# Designing a nanobody against chorismate dehydratase

The target is chorismate dehydratase from an Acidobacteriota bacterium.

Target sequence: MDTITRPRVSVVKYLNTAPLIWGMLKGDQQGKYHLDFTTPAKCADDLGRREAAVGIVPSIEYQRLDRLRVLPGCSIASKGAVKSVLLLSKVPVERVETVALDNSSRTSAALVRVLLQKFYSRPVSMTSADPEPRKMLLHADAALLIGDPALTFDGQGVMVYDLAAEWKKFTGLPFVFAVWAGHEDADLNRFCADFEASRDYGLAHIDDIACYYAPRLGLAPQAVKVYLKENIDYSLDEENRRGLELFYRLAHEIGIIPGAKAVQFACE

Starting nanobody, numbered sequentially along the chain: QVQLVESGGGLVRTGGSLRLSCAASGSSASFLYTKWYRQAPGLQREWIATINRFNFTAYASSVEGRFTGSRENEETVYLYLNNLEPEDTAVYYCEVRIKHREEDYWGQGTQVTVSS

Structure prediction before any mutation:
Amino acid sequence: MDTITRPRVSVVKYLNTAPLIWGMLKGDQQGKYHLDFTTPAKCADDLGRREAAVGIVPSIEYQRLDRLRVLPGCSIASKGAVKSVLLLSKVPVERVETVALDNSSRTSAALVRVLLQKFYSRPVSMTSADPEPRKMLLHADAALLIGDPALTFDGQGVMVYDLAAEWKKFTGLPFVFAVWAGHEDADLNRFCADFEASRDYGLAHIDDIACYYAPRLGLAPQAVKVYLKENIDYSLDEENRRGLELFYRLAHEIGIIPGAKAVQFACE
Amino acid sequence: QVQLVESGGGLVRTGGSLRLSCAASGSSASFLYTKWYRQAPGLQREWIATINRFNFTAYASSVEGRFTGSRENEETVYLYLNNLEPEDTAVYYCEVRIKHREEDYWGQGTQVTVSS
Repeated sequence: MDTITRPRVSVVKYLNTAPLIWGMLKGDQQGKYHLDFTTPAKCADDLGRREAAVGIVPSIEYQRLDRLRVLPGCSIASKGAVKSVLLLSKVPVERVETVALDNSSRTSAALVRVLLQKFYSRPVSMTSADPEPRKMLLHADAALLIGDPALTFDGQGVMVYDLAAEWKKFTGLPFVFAVWAGHEDADLNRFCADFEASRDYGLAHIDDIACYYAPRLGLAPQAVKVYLKENIDYSLDEENRRGLELFYRLAHEIGIIPGAKAVQFACE
Repeated sequence: QVQLVESGGGLVRTGGSLRLSCAASGSSASFLYTKWYRQAPGLQREWIATINRFNFTAYASSVEGRFTGSRENEETVYLYLNNLEPEDTAVYYCEVRIKHREEDYWGQGTQVTVSS
């Protein structure tokens, strides 16, 4: 393979990323890639600076970054409830005026803006805060909670809105949270088969993934298996692509992104 | 109580056309979206179209350009099937999300058979 250096791959540390990279950790793709684990926002920034060859990119960042190509076949998406992207609220969603969030996921922040403005007709004010729900709710009507903390959150005393379920409720389409992307000059055609094989390996070994992650997250192994198998869609099929297209259109209409360019794929 | 009824299926020759209907009966309803699926014998159910209230229509590549969905009113959606081929033979289902309801509603399906 590359006898000089291993290609660098920027990845997110969340449980839902594990199936995508399991072949790189435990399967036939071991030793082929240098995995850098970080936040969703840092993954996008590393790719923009060309510090990684491929990264798991929050889907909104595809529209903000230039000259990217998406690896086909894989994503982090949901065809219903995602469980790990929640709006926690003191009031009904129809009355939310302020939302606290951290800056780790630009796609989830964009999704909450789209949902509130386009579906609930709410002008909304966003504030940056540390990801501590009870502190966030002291100073805002609602708080955005994402990733593994959302899976373990006890929602007693607040209203809990699953943002992928809300998206499906109003659009009938899946939501794509993240895609594999790289710069067009990064020789991406060499990666597509490996990345699909790594994902296929992870999906074939969900029990092993659950065994590793469940005790570390304080979850029952069965809850982890259900989450990975039923709440997350790791494909980038036609329906997922159409959901992504609508998300970009709506984000553009409310001014989150300057335009909604068509997605350009590697390996096609 | 809301019931969904698909209709408009039947037997048609290759190259022919049909209009499928998905309509609510019983109670007044307001569709947020309608999704169309089809299922041929022995195969998994396949998504083919979504029509929603954002003037967004989406189609699977297998039917794009031949099938067109349109919203007749808040309680009825049509799917126009044109240039039909034998591989379009299937039971066609609609799935609807109704405003102020917690669950999606499904019809019982309408058979489309395309003969050579």

All structures here are computer models, and the binding outcomes are predicted from them rather than measured.

## The edge of CDR2

Round 1 introduces T57E into the starting nanobody, and the predicted effect is strongly positive. Neither threonine nor glutamate keeps a steady contact with the target at this CDR2 position, so the contacts do not explain the gain. The variant becomes the reference, the best design so far, on which further mutations are made and against which they are judged.

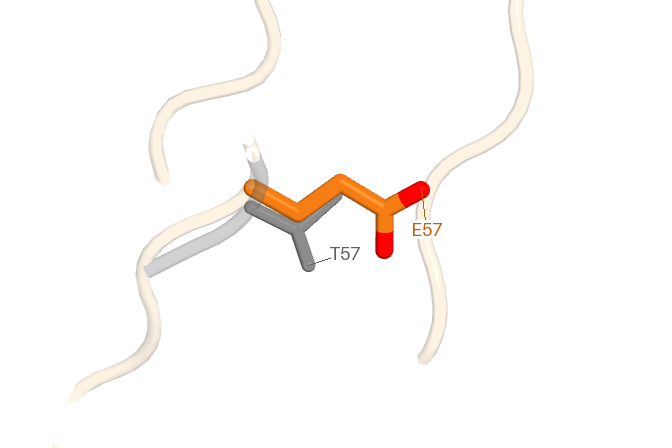
T57E, with no target residue near enough to draw; close-ups show the old side chain in gray, the new one in orange and target residues in blue. Here and below, any dashes link polar atoms that lie close in one sampled model; the discussion ignores those that don't recur across predictions.

Round 2 adds N55D, also in CDR2, which is expected to help. Asn55 has no lasting partner, whereas Asp55 grazes the target's Arg249. Nearby, the binder's Phe54 gains contact with target Thr171 and Leu250, and the backbone of its Glu57 forms a hydrogen bond to target Arg242. A close approach between two positive charges, binder Arg97 and target Lys169, also disappears. An acidic loop may suit this arginine-bearing helix, although the benefit could equally come from the neighbors settling in. The reference now carries N55D/T57E.

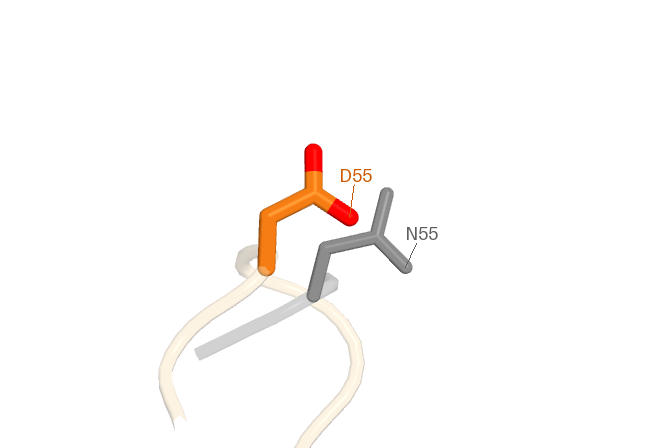
N55D, with no target residue close enough to be shown.

## CDR2 and its neighbors in CDR1 and CDR3

Round 3 combines R53Y/Y59D/E95Q/R97K and is predicted to be very harmful. In the reference's CDR2, Arg53 has no steady partner and Tyr59 only brushes target Arg242. In its CDR3, Glu95 forms a salt bridge with target Lys168 and Arg97 rests against target Lys169. The variant cannot be placed reliably on the target. Glutamine lacks the charge needed for the salt bridge, which may contribute, but no single mutation can be blamed. None is kept.

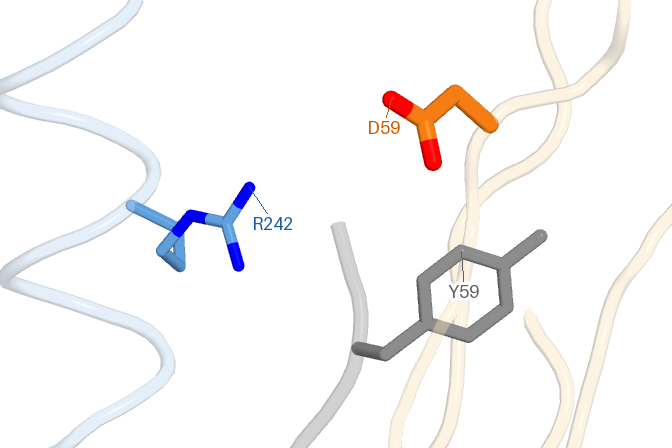
Y59D beside target Arg242, with the variant laid onto the reference pose.

In round 4, the single CDR2 mutation N52Y is expected to hurt badly. The binder's Asn52 lies against target Thr171 and hydrogen-bonds to its backbone. With tyrosine there, no convincing bound arrangement emerges. A bond to the backbone demands a particular reach and angle, which a short amide probably supplies and a long aromatic side chain does not. Asn52 stays.

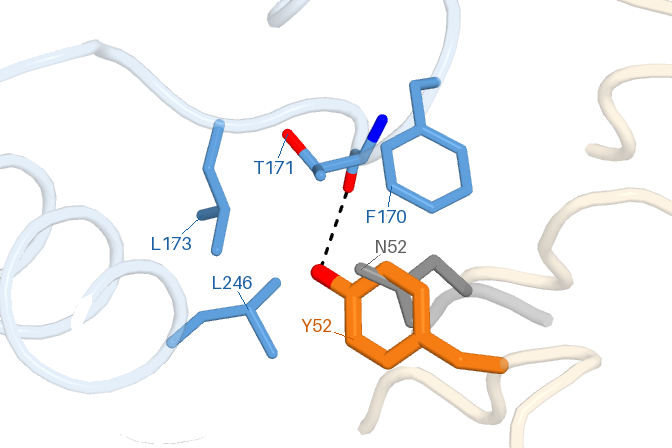
N52Y with target Phe170, Thr171, Leu173 and Leu246.

Round 5 tests A58Y in CDR2, with a negative predicted effect. Ala58 touches target Arg242, and tyrosine extends the contact to Leu173 and Leu246. Other binder residues shift, however: Tyr33 and Phe54 lose touch with target Thr171, Phe54 gives up its backbone hydrogen bond to target Arg249, and Lys35 approaches the like charge of target Lys168. The ring appears to gain its own contacts at the expense of the surrounding fit, and the reference keeps alanine.

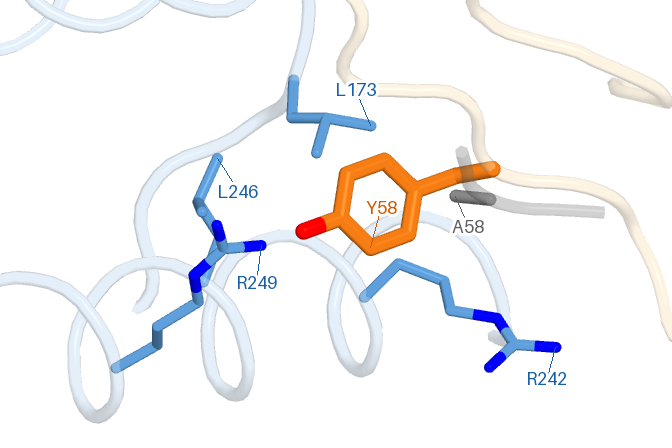
A58Y with target Leu173, Arg242, Leu246 and Arg249.

Round 6 brings Y33F/T50N/N52M/F56E into CDR1 and CDR2, a set predicted to be harmful. Phe33 keeps the tyrosine's contacts. Asn50 hydrogen-bonds to the backbone of target Thr171 and Gly172, where Thr50 simply lies against Gly172 and Leu173. Met52 reaches target Leu246 but cannot reproduce the asparagine's hydrogen bond to Thr171.

Glu56 gives up much of the phenylalanine's packing and forms a salt bridge with target Arg249, while coming close to the negative charge of target Glu253. Backbone hydrogen bonds from the binder's Phe54 and Glu57 vanish, as does its Glu95 salt bridge. The new polar contacts apparently do not repay these losses, though the cost cannot be divided among the mutations. The set is dropped.

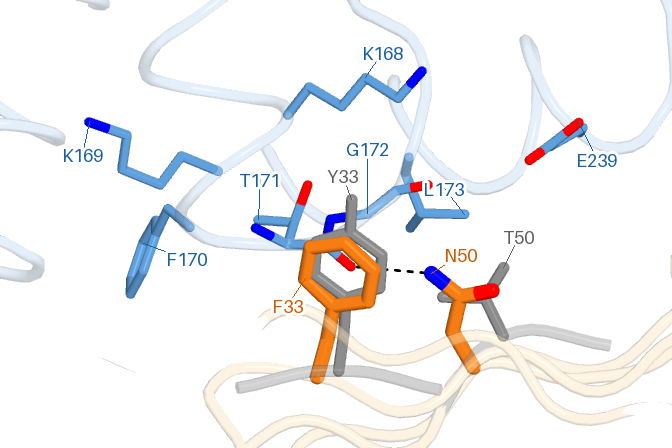
Y33F/T50N with target Lys168 through Leu173 and Glu239.

## Around the target's Lys169

Round 7 takes R97K on its own, and it is expected to hurt. In CDR3, Arg97 lies against target Lys169, whereas lysine hardly reaches it. The binder's Phe54 also loses contact with target Leu250. Since the charge is unchanged, shape is the likelier cause: arginine's flat guanidinium group may offer a packing surface that lysine lacks. The reference is unchanged.

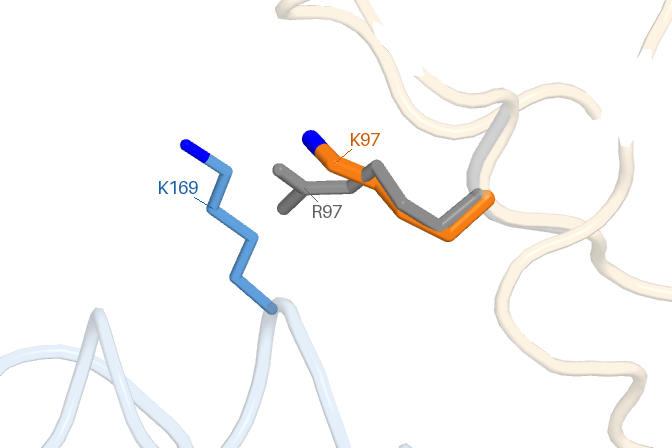
R97K beside target Lys169.

Round 8 isolates Y33F, which is predicted to be harmless but no real gain. Either ring at this CDR1 position covers target Lys169, Thr171 and Gly172, and phenylalanine also touches Lys168. The hydroxyl therefore seems dispensable, which suggests that the loss in round 6 comes from the other mutations. The reference retains Tyr33.

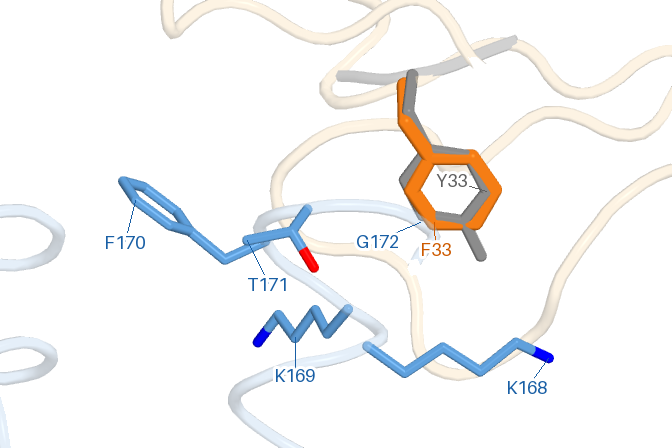
Y33F with target Lys168, Lys169, Phe170, Thr171 and Gly172.

## The aromatic residues of CDR1 and CDR2

For N52I/R53V/F54H/D104N, in round 9, the predicted effect is strongly negative. In the reference, Phe54 nestles among the target's Phe119, Phe170, Thr171, Leu246 and Leu250, a largely hydrophobic patch. Asp104 in CDR3 forms a salt bridge with target Lys168, while Arg53 in CDR2 has no steady contact. The variant has no trustworthy bound model and is discarded. Histidine is more polar than phenylalanine, isoleucine cannot make the Asn52 hydrogen bond, and Asn104 is uncharged, so several causes are possible.

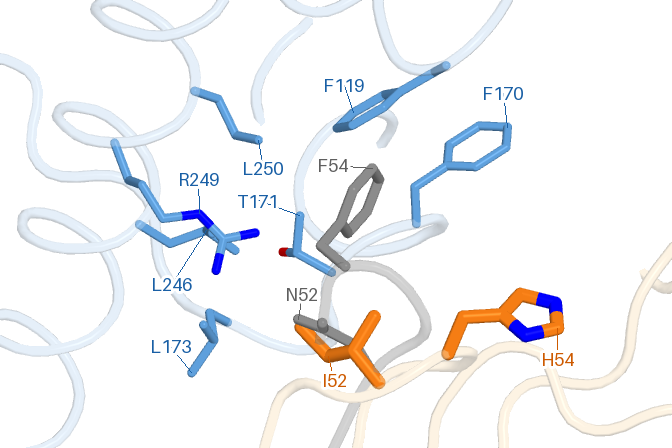
N52I/F54H laid onto the reference pose, with target residues including Phe119, Phe170, Thr171, Leu246 and Leu250.

Round 10, R53I/F54Q/F56S/D104E, is expected to hurt severely. The binder's Phe56 normally spreads over target Leu173, Arg242, Glu245 and Leu246, next to the patch that Phe54 covers. Here both rings give way to polar side chains, and the nanobody's position becomes uncertain. Position 53 has no steady contact to lose and Glu104 keeps its negative charge, so lost hydrophobic packing is a plausible, though unisolated, cause. The reference stands.

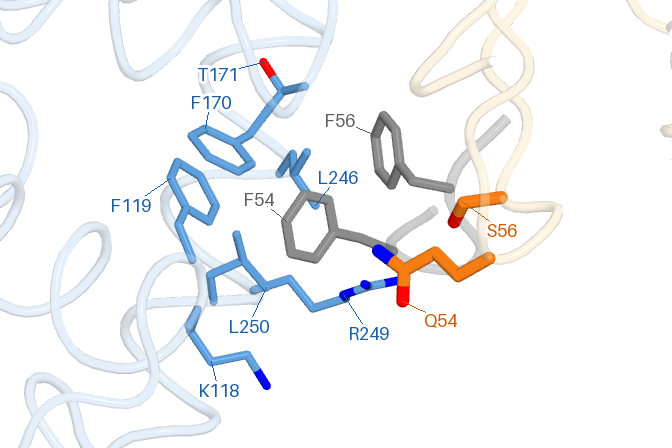
F54Q/F56S superimposed on the reference pose, with target residues including Phe119, Phe170, Leu246, Arg249 and Leu250.

Round 11 makes K35F/F54G/F56I/D104G, which is predicted to be highly harmful. Lys35 in CDR1 ordinarily hydrogen-bonds to the backbone of target Gly172 and forms a salt bridge with target Glu239, and phenylalanine can do neither. The glycines remove the binder's Phe54 ring and Asp104 charge, while Ile56 replaces a flat ring with a branched chain. The modeling settles on no dependable complex, and any of these changes could be responsible. None is carried forward.

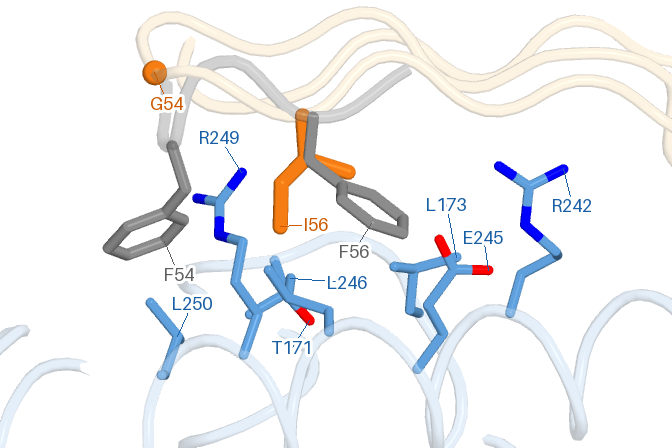
F54G/F56I laid onto the reference pose, with target residues including Leu173, Arg242, Glu245, Leu246 and Leu250.

Round 12 makes the CDR1 mutation Y33G, and the predicted effect is large and negative. Glycine leaves no side chain to cover target Lys169, Thr171 and Gly172, and the variant cannot be positioned with confidence. Together with round 8, this suggests that the ring is the useful part of Tyr33, although glycine may also loosen the loop. Tyrosine remains.

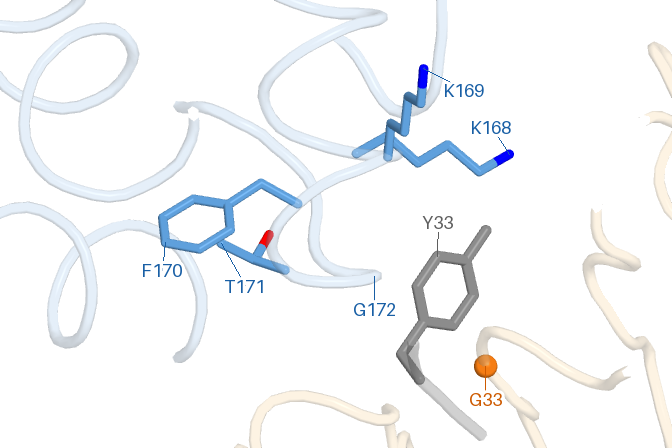
Y33G with the target stretch from Lys168 to Gly172.

## Along the target's Arg242 helix and across to CDR3

In round 13, A58H is expected to hurt a great deal. Histidine keeps the alanine's contact with target Arg242 and adds Glu238 and Glu239. The binder's framework residue Trp47 loses those same glutamates, its Thr50 leaves target Gly172, and its Lys35 nears the positive charge of target Lys168. As with tyrosine, a larger residue here seems to displace established contacts. The mutation is not kept.

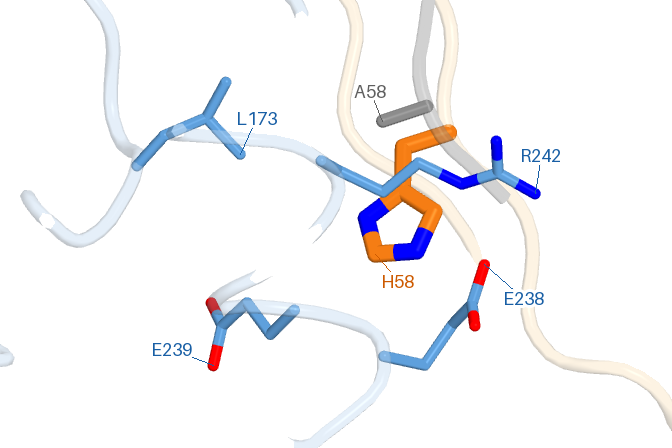
A58H with target Leu173, Glu238, Glu239 and Arg242.

Round 14 tests F56I alone, and it is predicted to be harmful. Isoleucine retains target Leu246 and picks up Phe170, but loses Leu173, Arg242 and Glu245. The binder's Asn52 and Phe54 also stop packing against target Thr171, and its Glu57 loses the backbone hydrogen bond to target Arg242. Hydrophobicity alone seems insufficient at position 56, where the ring's breadth probably helps seat the whole loop. Phe56 stays.

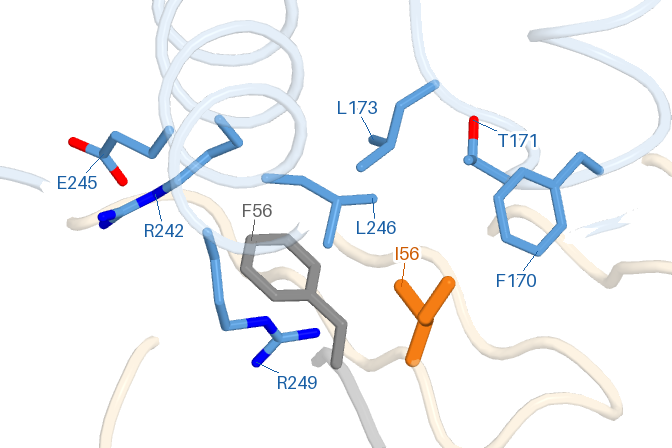
F56I with target residues including Phe170, Leu173, Arg242, Glu245 and Leu246.

Round 15 combines F54I/R97F/E102N/D104N and is predicted to be helpful. Ile54 retains target Phe170, Leu246 and Leu250, along with the backbone hydrogen bond to Arg249. It no longer touches target Thr171 or Phe119, but the binder's Leu32 now meets Phe119.

In CDR3, Phe97 lies against target Lys169 as arginine does, and Asn102 hydrogen-bonds to that lysine, which Glu102 only skims. Asn104 trades the salt bridge with target Lys168 for a faint contact, while the binder's Tyr33 and like-charged Lys35 draw closer to Lys168. A flat, uncharged face beside Lys169 and the new hydrogen bond may both be favorable, but the gain belongs to the set as a whole. All four mutations enter the reference.

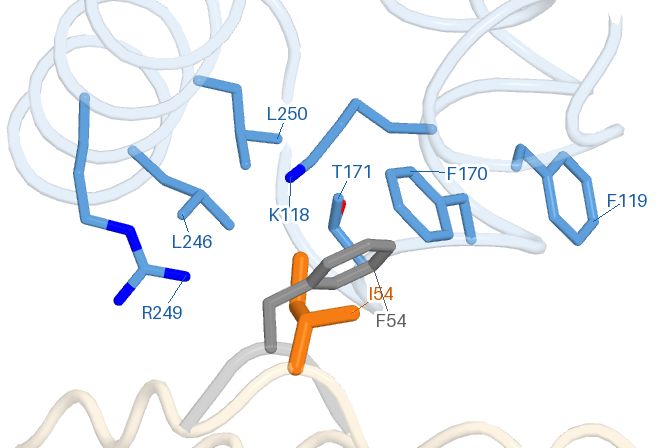
F54I with target residues including Phe119, Phe170, Leu246, Arg249 and Leu250.

Round 16 applies Y59K to this new reference, and the predicted effect is essentially neutral. Tyr59 in CDR2 makes only glancing contact with target Glu238 and Arg242, while Lys59 hydrogen-bonds to Arg242 through its backbone. The binder's Ile54 gains contact with target Thr171, and its Ala58 with target Leu173. These additions bring no evident advantage, so Tyr59 is retained.

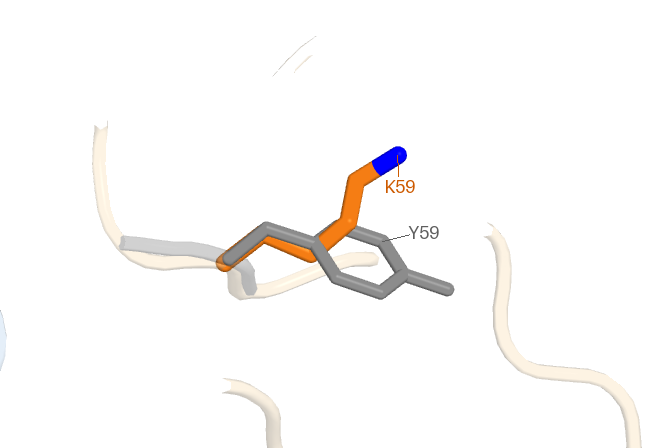
Y59K, with no target residue near enough to appear.

Round 17 introduces A58D, which is expected to hurt greatly. Ala58 sits against target Arg242, so an acid might seem a natural partner, yet the variant yields no reliable bound structure. A charged group may be hard to accommodate in so close a fit. Since tyrosine, histidine and aspartate all fare worse than alanine, the simplest inference is that the site has little room to spare. Alanine stays.

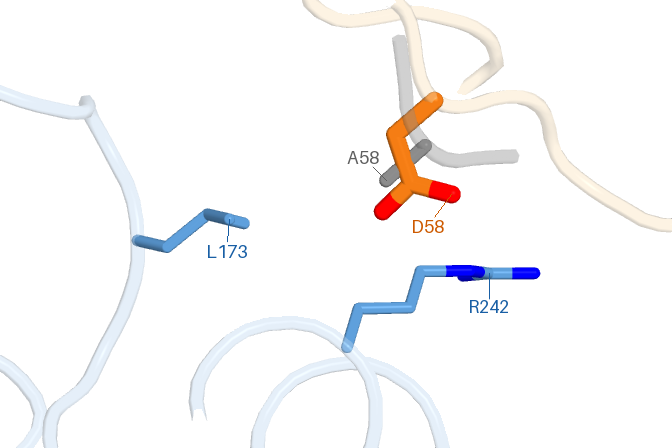
A58D with target Leu173 and Arg242.

## The whole interface

The best design overall comes from round 15 and carries F54I/N55D/T57E/R97F/E102N/D104N. It is predicted to be far better than the starting nanobody, and its interface is modeled with confidence.

Final sequence: QVQLVESGGGLVRTGGSLRLSCAASGSSASFLYTKWYRQAPGLQREWIATINRIDFEAYASSVEGRFTGSRENEETVYLYLNNLEPEDTAVYYCEVFIKHRNENYWGQGTQVTVSS

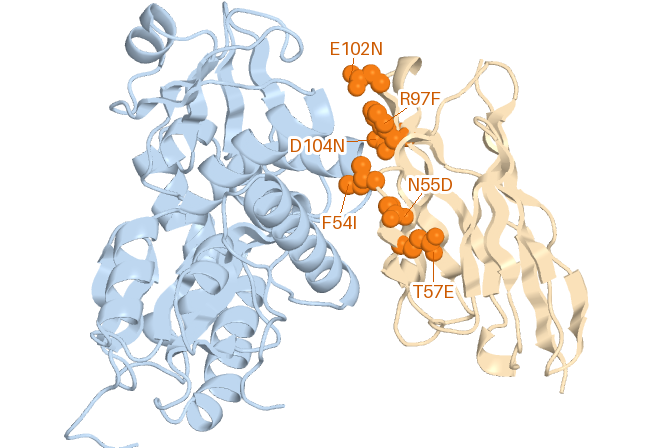
The final complex, with the target in pale blue, the binder in pale orange and the side chains that differ from the start as orange spheres.

Along the target's Lys168 to Leu173 stretch, the predictions favor an aromatic ring at binder position 33, either tyrosine or phenylalanine, and polar side chains that bond to the target backbone. The binder's Lys35, Thr50 and Asn52 fill that role, with Lys35 also pairing with target Glu239. In CDR3, the favored design meets target Lys168 with acidic Glu95, and target Lys169 with aromatic Phe97 and the amide of Asn102.

Along the target helix from Glu238 to Leu250, the predictions favor a hydrophobic residue at binder position 54, a phenylalanine ring at 56 and a small alanine at 58. Acidic residues are preferred at 55 and 57, although their modeled bonds to the target's arginines come from the backbone. Framework residues Trp47 and Ser61, never varied here, hold the Glu238 end of the helix.

The predictions disfavor bulk or negative charge at binder position 58, a large ring at 52, loss of the ring at 33 or 56, and lysine at 97. Combinations that put a polar residue or glycine at 54 also fare poorly. A new contact is expected to pay off mainly when the existing packing and backbone hydrogen bonds survive around it.